Side-chain changes in a minibinder against a YdhG-like protein

The starting design was a helical minibinder of 67 residues, modelled with its second and third helices against a bacterial YdhG-like domain-containing protein. All structures and effects on binding described here were computed, not measured.

Target sequence: MITNPIEIDLALRAIIKRHEHHLQVRKDDSAGLEVAGTIPTMQGKQKVDGFYFASVIPKPKDCRLYFFPIYTDVAAFTDIDPALRKCLKGKSCFHIKKMDASLEASISDMIDKGIAIYQEKGLLTST

Starting design: GIKDMTDKEKIEEIRRILANPKSLEALEYALELLDATPLNEKTAGALLYLHFKVFSSMIWLLDKLNQ

Folding the sequences together gives this model.
């Protein structure tokens, strides 16, 4: 069981970085990680060099995982692990205060699904 | 609270914060307002645009705080 926000931050970043060959990294420092897709597109009415995917922002007492696919494709994520859903505040921000191996695996599965969805939509370059 | 705000009021507050983002806390509040606003065919253009603007402002501010 991990309860240290610094260790949670590192674990969340490691999960996302397994997919970094599909993603552009917009920020990667002590204050946060932000990643997006790699295909120029429209995000709403804004021309972007990639569609936003996720951020990890460490806080003093927890770590915040912003995961955009759950917001843009609600139906695709109705079946995420109940323990993970309990961390969700609003529509796209998970507050991770503690993490065991089961929750970490559930986050990894959710992020894998988000990557697959973005690939299917043509938002990521081919492997 | 946020649940007492109309969608118009939430969007206007988000735009006000973006015009002069004073803190990371203010930008995080803007994300809460966006998250509380339903995404549908009518709102998607504005909400996806505003998400981009808020996250871009957060990156800019986080970079300044680390400088």
């Amino acid at each position: 069981m991990i309860t240290n926000p610094i260790e949670i931050d590192l674990a969340l970043r490691a999960i996302i970085k397994r997919h970094e060959h599909h993603l552009q990294v917009r920020k990667d420092d002590s204050a946060g990680l932000e990643v997006a897709g790699t295909i120029p597109t429209m995000q709403g009415k804004q021309k972007v060099d990639g569609f936003y995917f996720a951020s990890v922002i460490p806080k003093p007492k927890d770590c915040r995982l912003y995961f955009f696919p759950i917001y843009t494709d609600v139906a695709a994520f109705t079946d995420i692990d109940p323990a993970l859903r309990k961390c969700l505040k609003g529509k796209s921000c998970f507050h991770i205060k503690k993490m065991d191996a089961s929750l970490e695996a559930s986050i990894s599965d959710m992020i894998d699904k988000g990557i697959a969805i973005y690939q299917e939509k043509g938002l990521l370059t081919s492997t | 609270g946020i649940k007492d705000m109309t969608d118009k009021e939430k969007i206007e507050e988000i735009r006000r914060i973006l015009a002069n983002p004073k803190s990371l806390e203010a930008l995080e509040y803007a994300l809460e307002l966006l998250d509380a606003t339903p995404l549908n065919e009518k709102t998607a253009g504005a909400l996806l645009y505003l998400h981009f603007k808020v996250f871009s402002s957060m990156i800019w501010l986080l970079d300044k705080l680390n400088q």

Helix 3 supplied most of the contacts. Binder L48 lay against target Q43, G44, F51 and F68, and its backbone hydrogen-bonded to that glutamine. Binder Y49 and F52 rested on target Q46, with F52 also reaching target V48. Binder H51 met target F68, and binder F55 met target Y52 and Y66. Farther along, binder I59, D63 and N66 faced the target stretch from K27 to E34.

On helix 2, binder E28 paired with target K59, binder L31 touched target Y66, and binder D35 engaged the target loop from G90 to S92. Between the helices, binder L39 leaned on target Y71 and T72. Each mutant was made from, and compared with, the best binder so far, called the working design.

1. The H51I and N66F mutant was predicted to bind far more weakly than the starting design. In helix 3, H51 had rested on target F68, and N66 on target A31. No reliable pose emerged for the mutant. A branched isoleucine may have been a poor substitute for a flat ring beside F68, but the bulky phenylalanine could also have contributed.

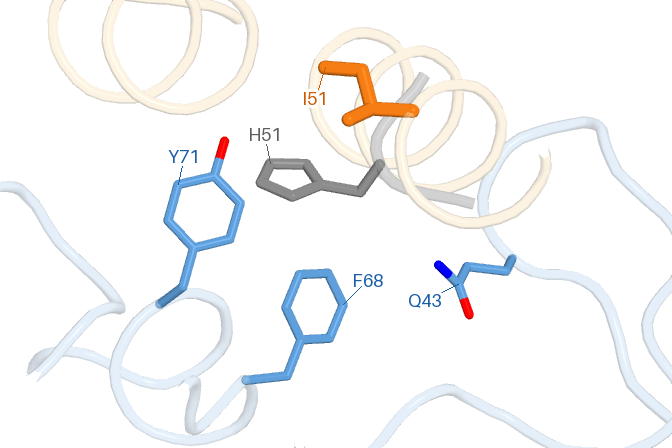
H51I overlaid on the earlier pose, with the old side chain in gray, the new one in orange, and target Q43, F68 and Y71 in blue. The close-ups each come from a single predicted structure, whose polar contacts are dashed; the text follows the consensus of the predictions, so the two can differ.

2. With D35G, contact with the target was expected to weaken sharply. The helix 2 aspartate had sat against target G90 and K91, hydrogen-bonding to the backbone of K91 and S92 and to the S92 side chain. The mutant could not be placed with confidence. Glycine has no carboxylate to accept those bonds and also tends to loosen a helix, and either effect could explain the result.

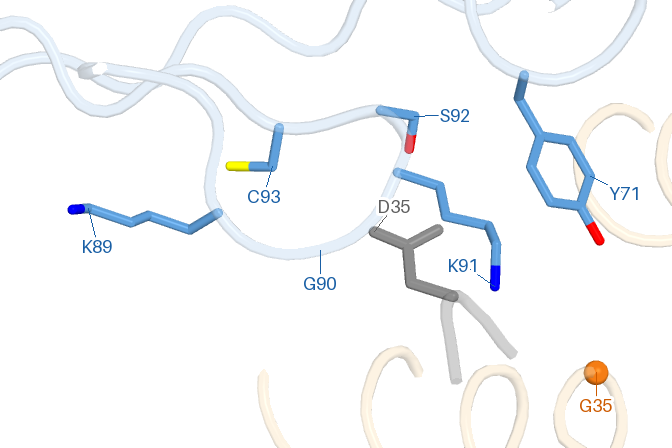
D35G overlaid on the earlier pose, beside target Y71 and K89 through C93.

3. L39I with N66M severely impaired predicted binding. Binder L39 had reached from its loop to target Y71 and T72, while N66 had met target A31. The new contacts were uncertain. Isoleucine is as hydrophobic as leucine but branches nearer the backbone, so shape may have mattered, although the methionine's share was unknown.

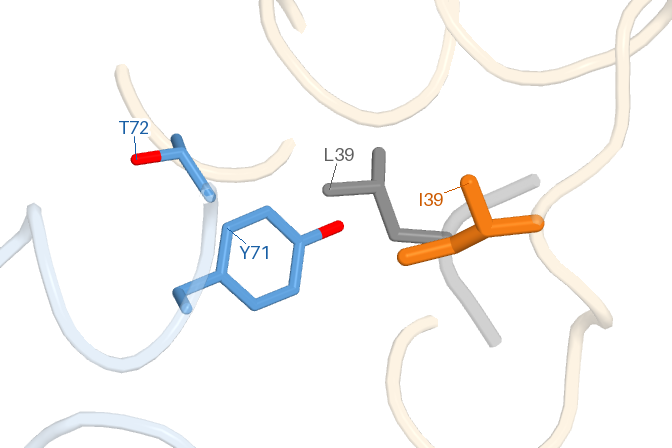
L39I beside target Y71 and T72.

4. The L48F mutant was predicted to bind more weakly than the working design. The helix 3 leucine had nestled among target Q43, G44, F51 and F68, and the phenylalanine version had no dependable placement. An aromatic ring might seem suited to two aromatic neighbours, but this single change suggested that the site preferred leucine's smaller, more flexible shape.

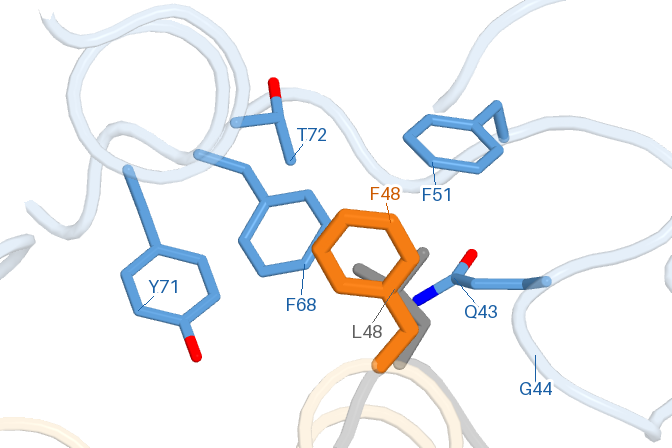
L48F among target Q43, G44, F51, F68, Y71 and T72.

5. When G45D and H51A were applied, modelled binding fell steeply. Binder G45, early in helix 3, had grazed target G44 and K45, and H51 had leaned on target F68. Aspartate may have crowded the target loop, while alanine would offer F68 little surface. Without a trustworthy pose, neither idea could be checked.

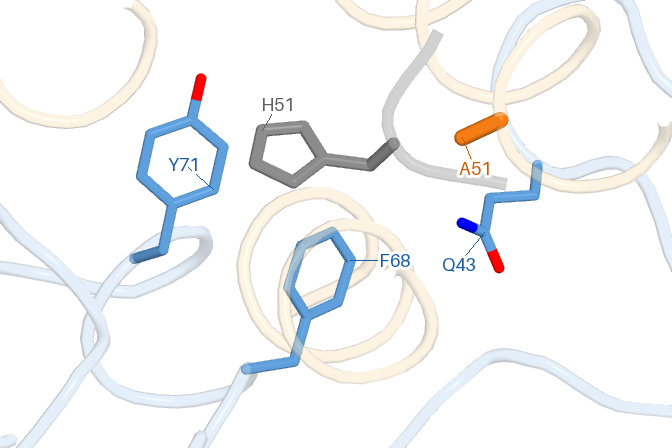
H51A overlaid on the earlier pose, near target Q43, F68 and Y71.

6. A36S with F52P was expected to do great harm to binding. A36 in helix 2 had only brushed target K91, whereas F52 had covered target Q46 and V48. The mutant's position on the target was unresolved. Proline in the middle of helix 3 was a plausible cause, since it lacks the amide hydrogen that a helix relies on, but it was not tested alone.

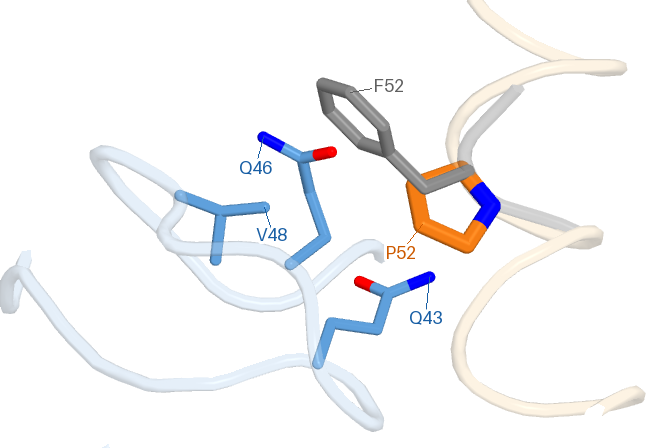
F52P overlaid on the earlier pose, near target Q43, Q46 and V48.

7. The L39W and D63K mutant was predicted to bind much less well than the working design. Loop residue L39 had touched target Y71 and T72. D63, late in helix 3, had formed a salt bridge with target K27 while lying near the like charge of target D29. Lysine would reverse both relationships, and tryptophan may have been too large for its site, but no credible complex was available to show either effect.

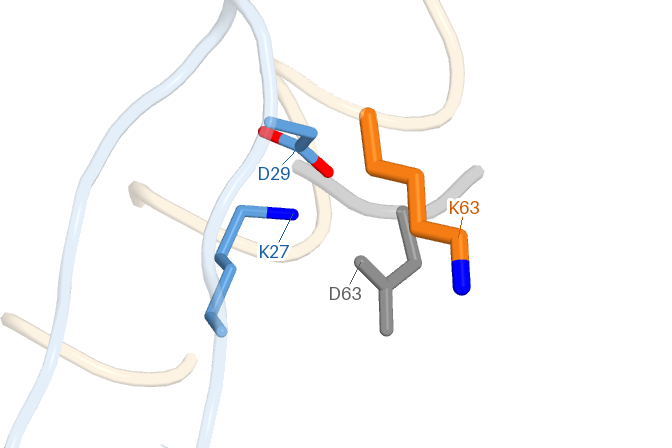
D63K beside target K27 and D29.

8. With E28N, the hold on the target was expected to weaken greatly. The helix 2 glutamate had made a salt bridge with target K59, and the mutant's contacts could not be assigned. Asparagine is shorter and neutral, so the site probably needed glutamate's charge, its reach, or both.

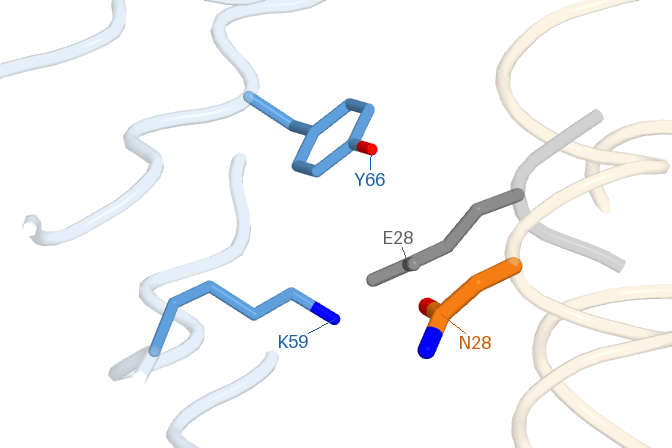
E28N beside target K59 and Y66.

9. L47Q with I59V impaired modelled binding. In helix 3, L47 had made glancing contact with target Y71, and I59 had lain against target K27 and E34. The new pose was uncertain. Both mutations reduced hydrophobic surface, and valine may have reached less well to the carbon stems of those charged residues, though the two effects could not be separated.

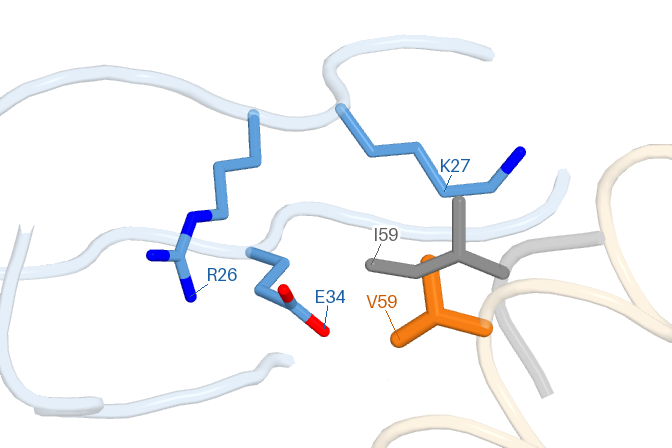
I59V near target R26, K27 and E34.

10. The L48Q mutant was expected to bind far more weakly than the working design. It gave no reliable complex, but in the old pose its polar amide would have faced target F51 and F68, where leucine had packed. The hydrogen bond to target Q43 had come from the binder backbone and needed no polar side chain. Together with L48F, this suggested that both hydrophobicity and shape counted here.

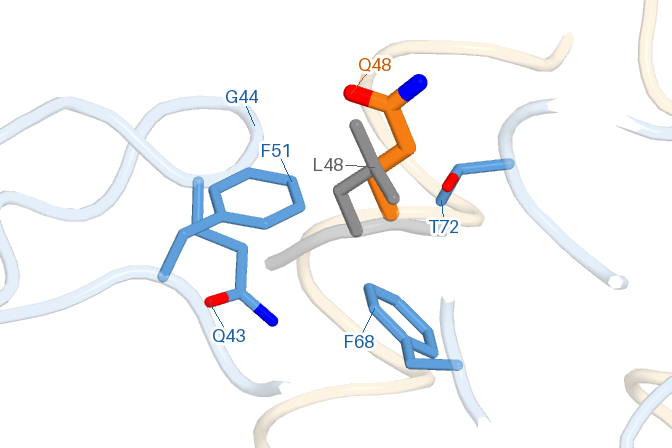
L48Q among target Q43, G44, F51, F68 and T72.

11. When F52D and I59E were applied, predicted binding dropped heavily. Helix 3 lost the side chains that had met target Q46 and V48 at one spot and target K27 and E34 at another, and no clear pose remained. Burying a charge beside V48 could have been costly, as could bringing a glutamate close to E34.

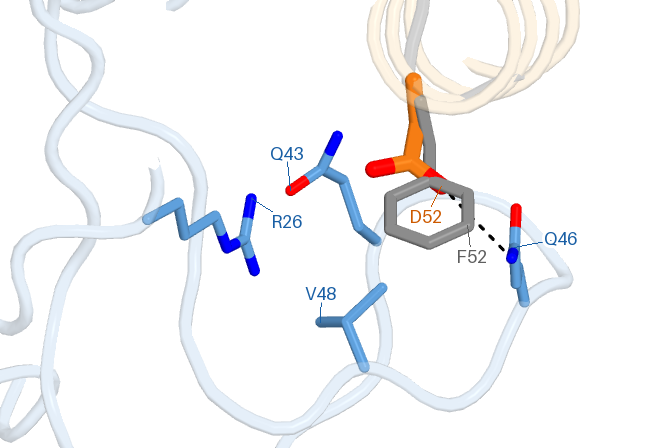
F52D with target R26, Q43, Q46 and V48.

12. T37W was predicted to weaken binding a great deal. This threonine in the binder loop had only skimmed target Y71 and K91, so lost contacts did not explain the result. The mutant could not be positioned reliably, and the large indole may have disturbed the loop or its approach to the target.

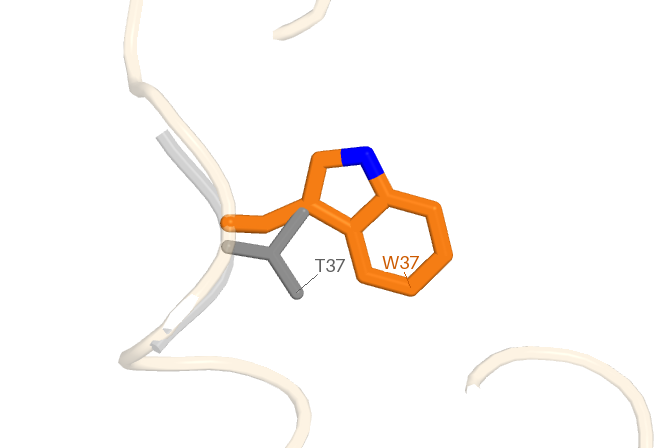
T37W overlaid on the earlier pose, with no target residue near enough to draw.

13. The H51L and N66K mutant was expected to bind far less tightly than the working design. The helix 3 contacts with target F68 and A31 were again involved, and their replacements were unresolved. Isoleucine, alanine and leucine at binder position 51 had now all accompanied large predicted losses. That hinted at a role for histidine's ring or polar nitrogens, but each had come with a second mutation.

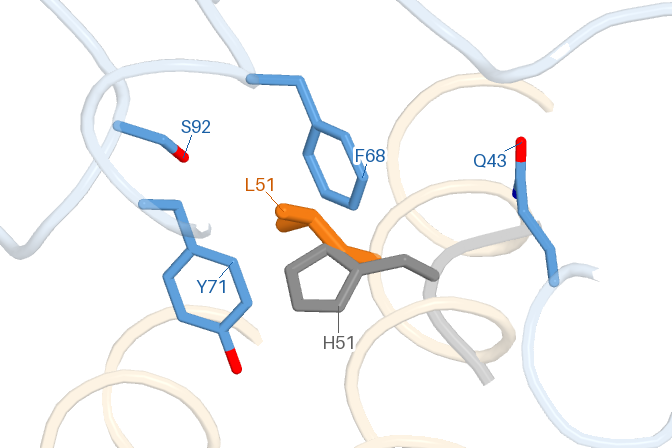
H51L near target Q43, F68, Y71 and S92.

14. With F52S and D63H, contact with the target was predicted to strengthen greatly, and this mutant became the working design. Where F52 had covered target Q46 and V48, the serine hydrogen-bonded to target Q43 and touched target Y52. H63 gave up the salt bridge with target K27 but replaced a likely repulsion from target D29 with a hydrogen bond. The binder also shifted. Its G45 gained a backbone-to-backbone hydrogen bond with target K45, its Y49 reached target V48, and its E28 gained a salt bridge with target R64. Meanwhile, binder L31 left target Y66, and binder D35 lost its bond to the target S92 side chain. A small, neutral serine may have let the helix settle without proline's distortion or aspartate's charge, but neither mutation could be credited alone.

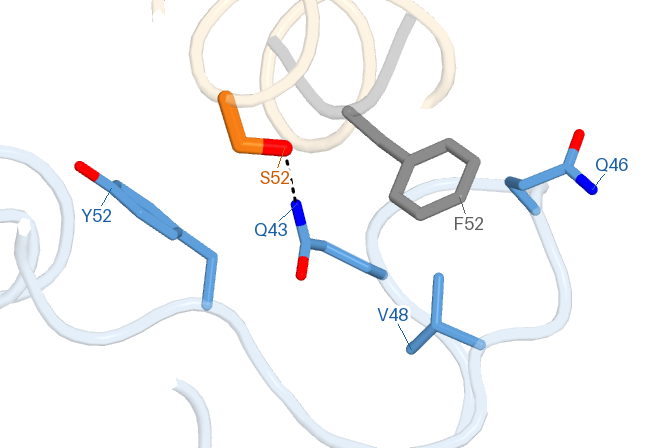
F52S among target Q43, Q46, V48 and Y52.

15. L48Y with S56N severely impaired computed binding relative to the new working design. In helix 3, L48 had still lain against target Q43, G44 and F68, and S56 had hydrogen-bonded to target E34. No convincing pose was obtained. Tyrosine combined bulk and polarity, each seemingly unwelcome at position 48, while the longer asparagine may have upset the bond to E34.

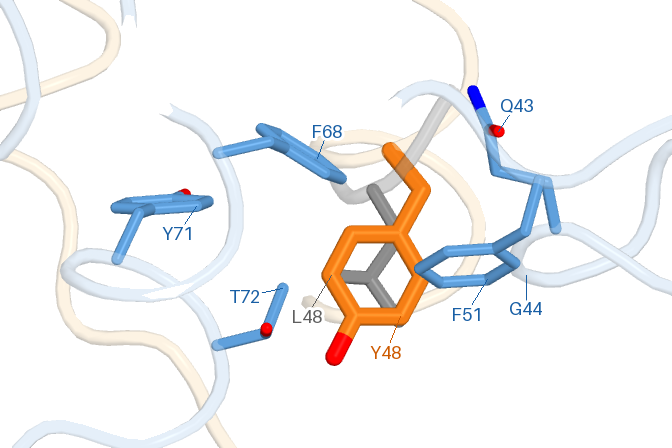
L48Y among target Q43, G44, F51, F68, Y71 and T72.

16. The F55V mutant was predicted to bind more strongly than the working design, and the mutation was carried forward with F52S and D63H. Midway along helix 3, phenylalanine had contacted target Y52 and Y66, whereas valine kept only Y66. Losing a contact did not itself explain the gain, but the smaller side chain may have relieved crowding between the helix and the target's strands.

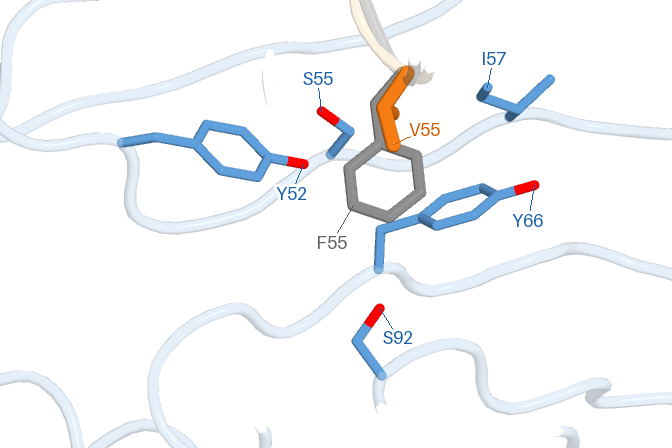
F55V with target Y52, S55, I57, Y66 and S92.

17. When L39F and N66F were applied, binding was expected to weaken sharply, and neither was kept. In the binder loop, F39 rested on target Y71 as leucine had. Near the end of helix 3, F66 only brushed target S30 and A31, as asparagine had. These unchanged contacts did not account for the loss, and the added rings gained no new partners.

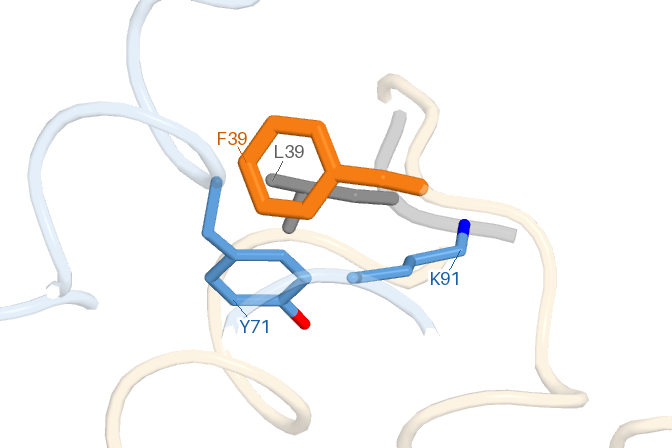
L39F beside target Y71 and K91.

The best design overall was mutant 16, which carried F52S, F55V and D63H. Its interface was modelled with confidence, and it was predicted to bind far better than the start.

Final design: GIKDMTDKEKIEEIRRILANPKSLEALEYALELLDATPLNEKTAGALLYLHSKVVSSMIWLLHKLNQ

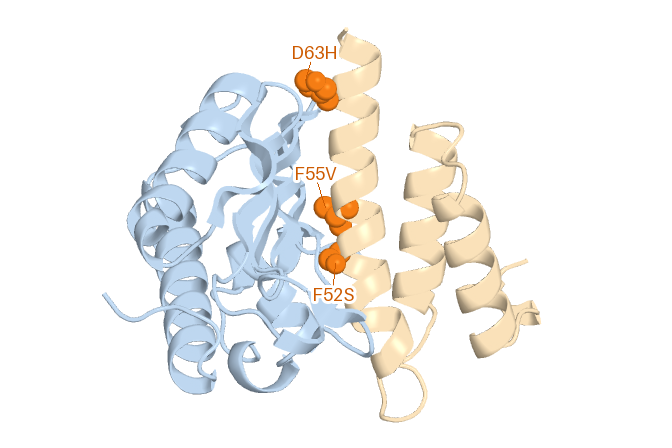
The whole final complex, with the target in pale blue, the binder in pale orange, and the side chains changed by F52S, F55V and D63H as orange spheres.

The predictions favored a binder whose third helix carried the interface with closely fitted side chains. Leucine at position 48, against target Q43, G44 and F68, was preferred to both phenylalanine and glutamine. Valine was preferred to phenylalanine at 55, against target Y66. A small hydrogen-bonding serine at 52, facing target Q43, was favored together with histidine at 63, facing target D29. On helix 2, the predictions favored acidic residues, with E28 pairing with target K59 and D35 bonding to the backbone of target K91.

Other binder positions had less direct support, having changed only in pairs or not at all. In the final model, G45 bonded to the backbone of target K45, Y49 covered target Q46 and V48, and H51 met target F68 and Y71 while bonding to target S92. Binder S56 bonded to target K27 and E34, and the aliphatic L39, I59 and L62 added packing around target Y71, I57 and A31, respectively.

The predictions argued against removing either of those helix 2 carboxylates, placing an aromatic or polar residue at 48, or putting tryptophan at 37. More tentatively, they disfavored aromatic bulk at 39, replacement of H51 or N66, proline at 52, and new negative charges at 45, 52 or 59.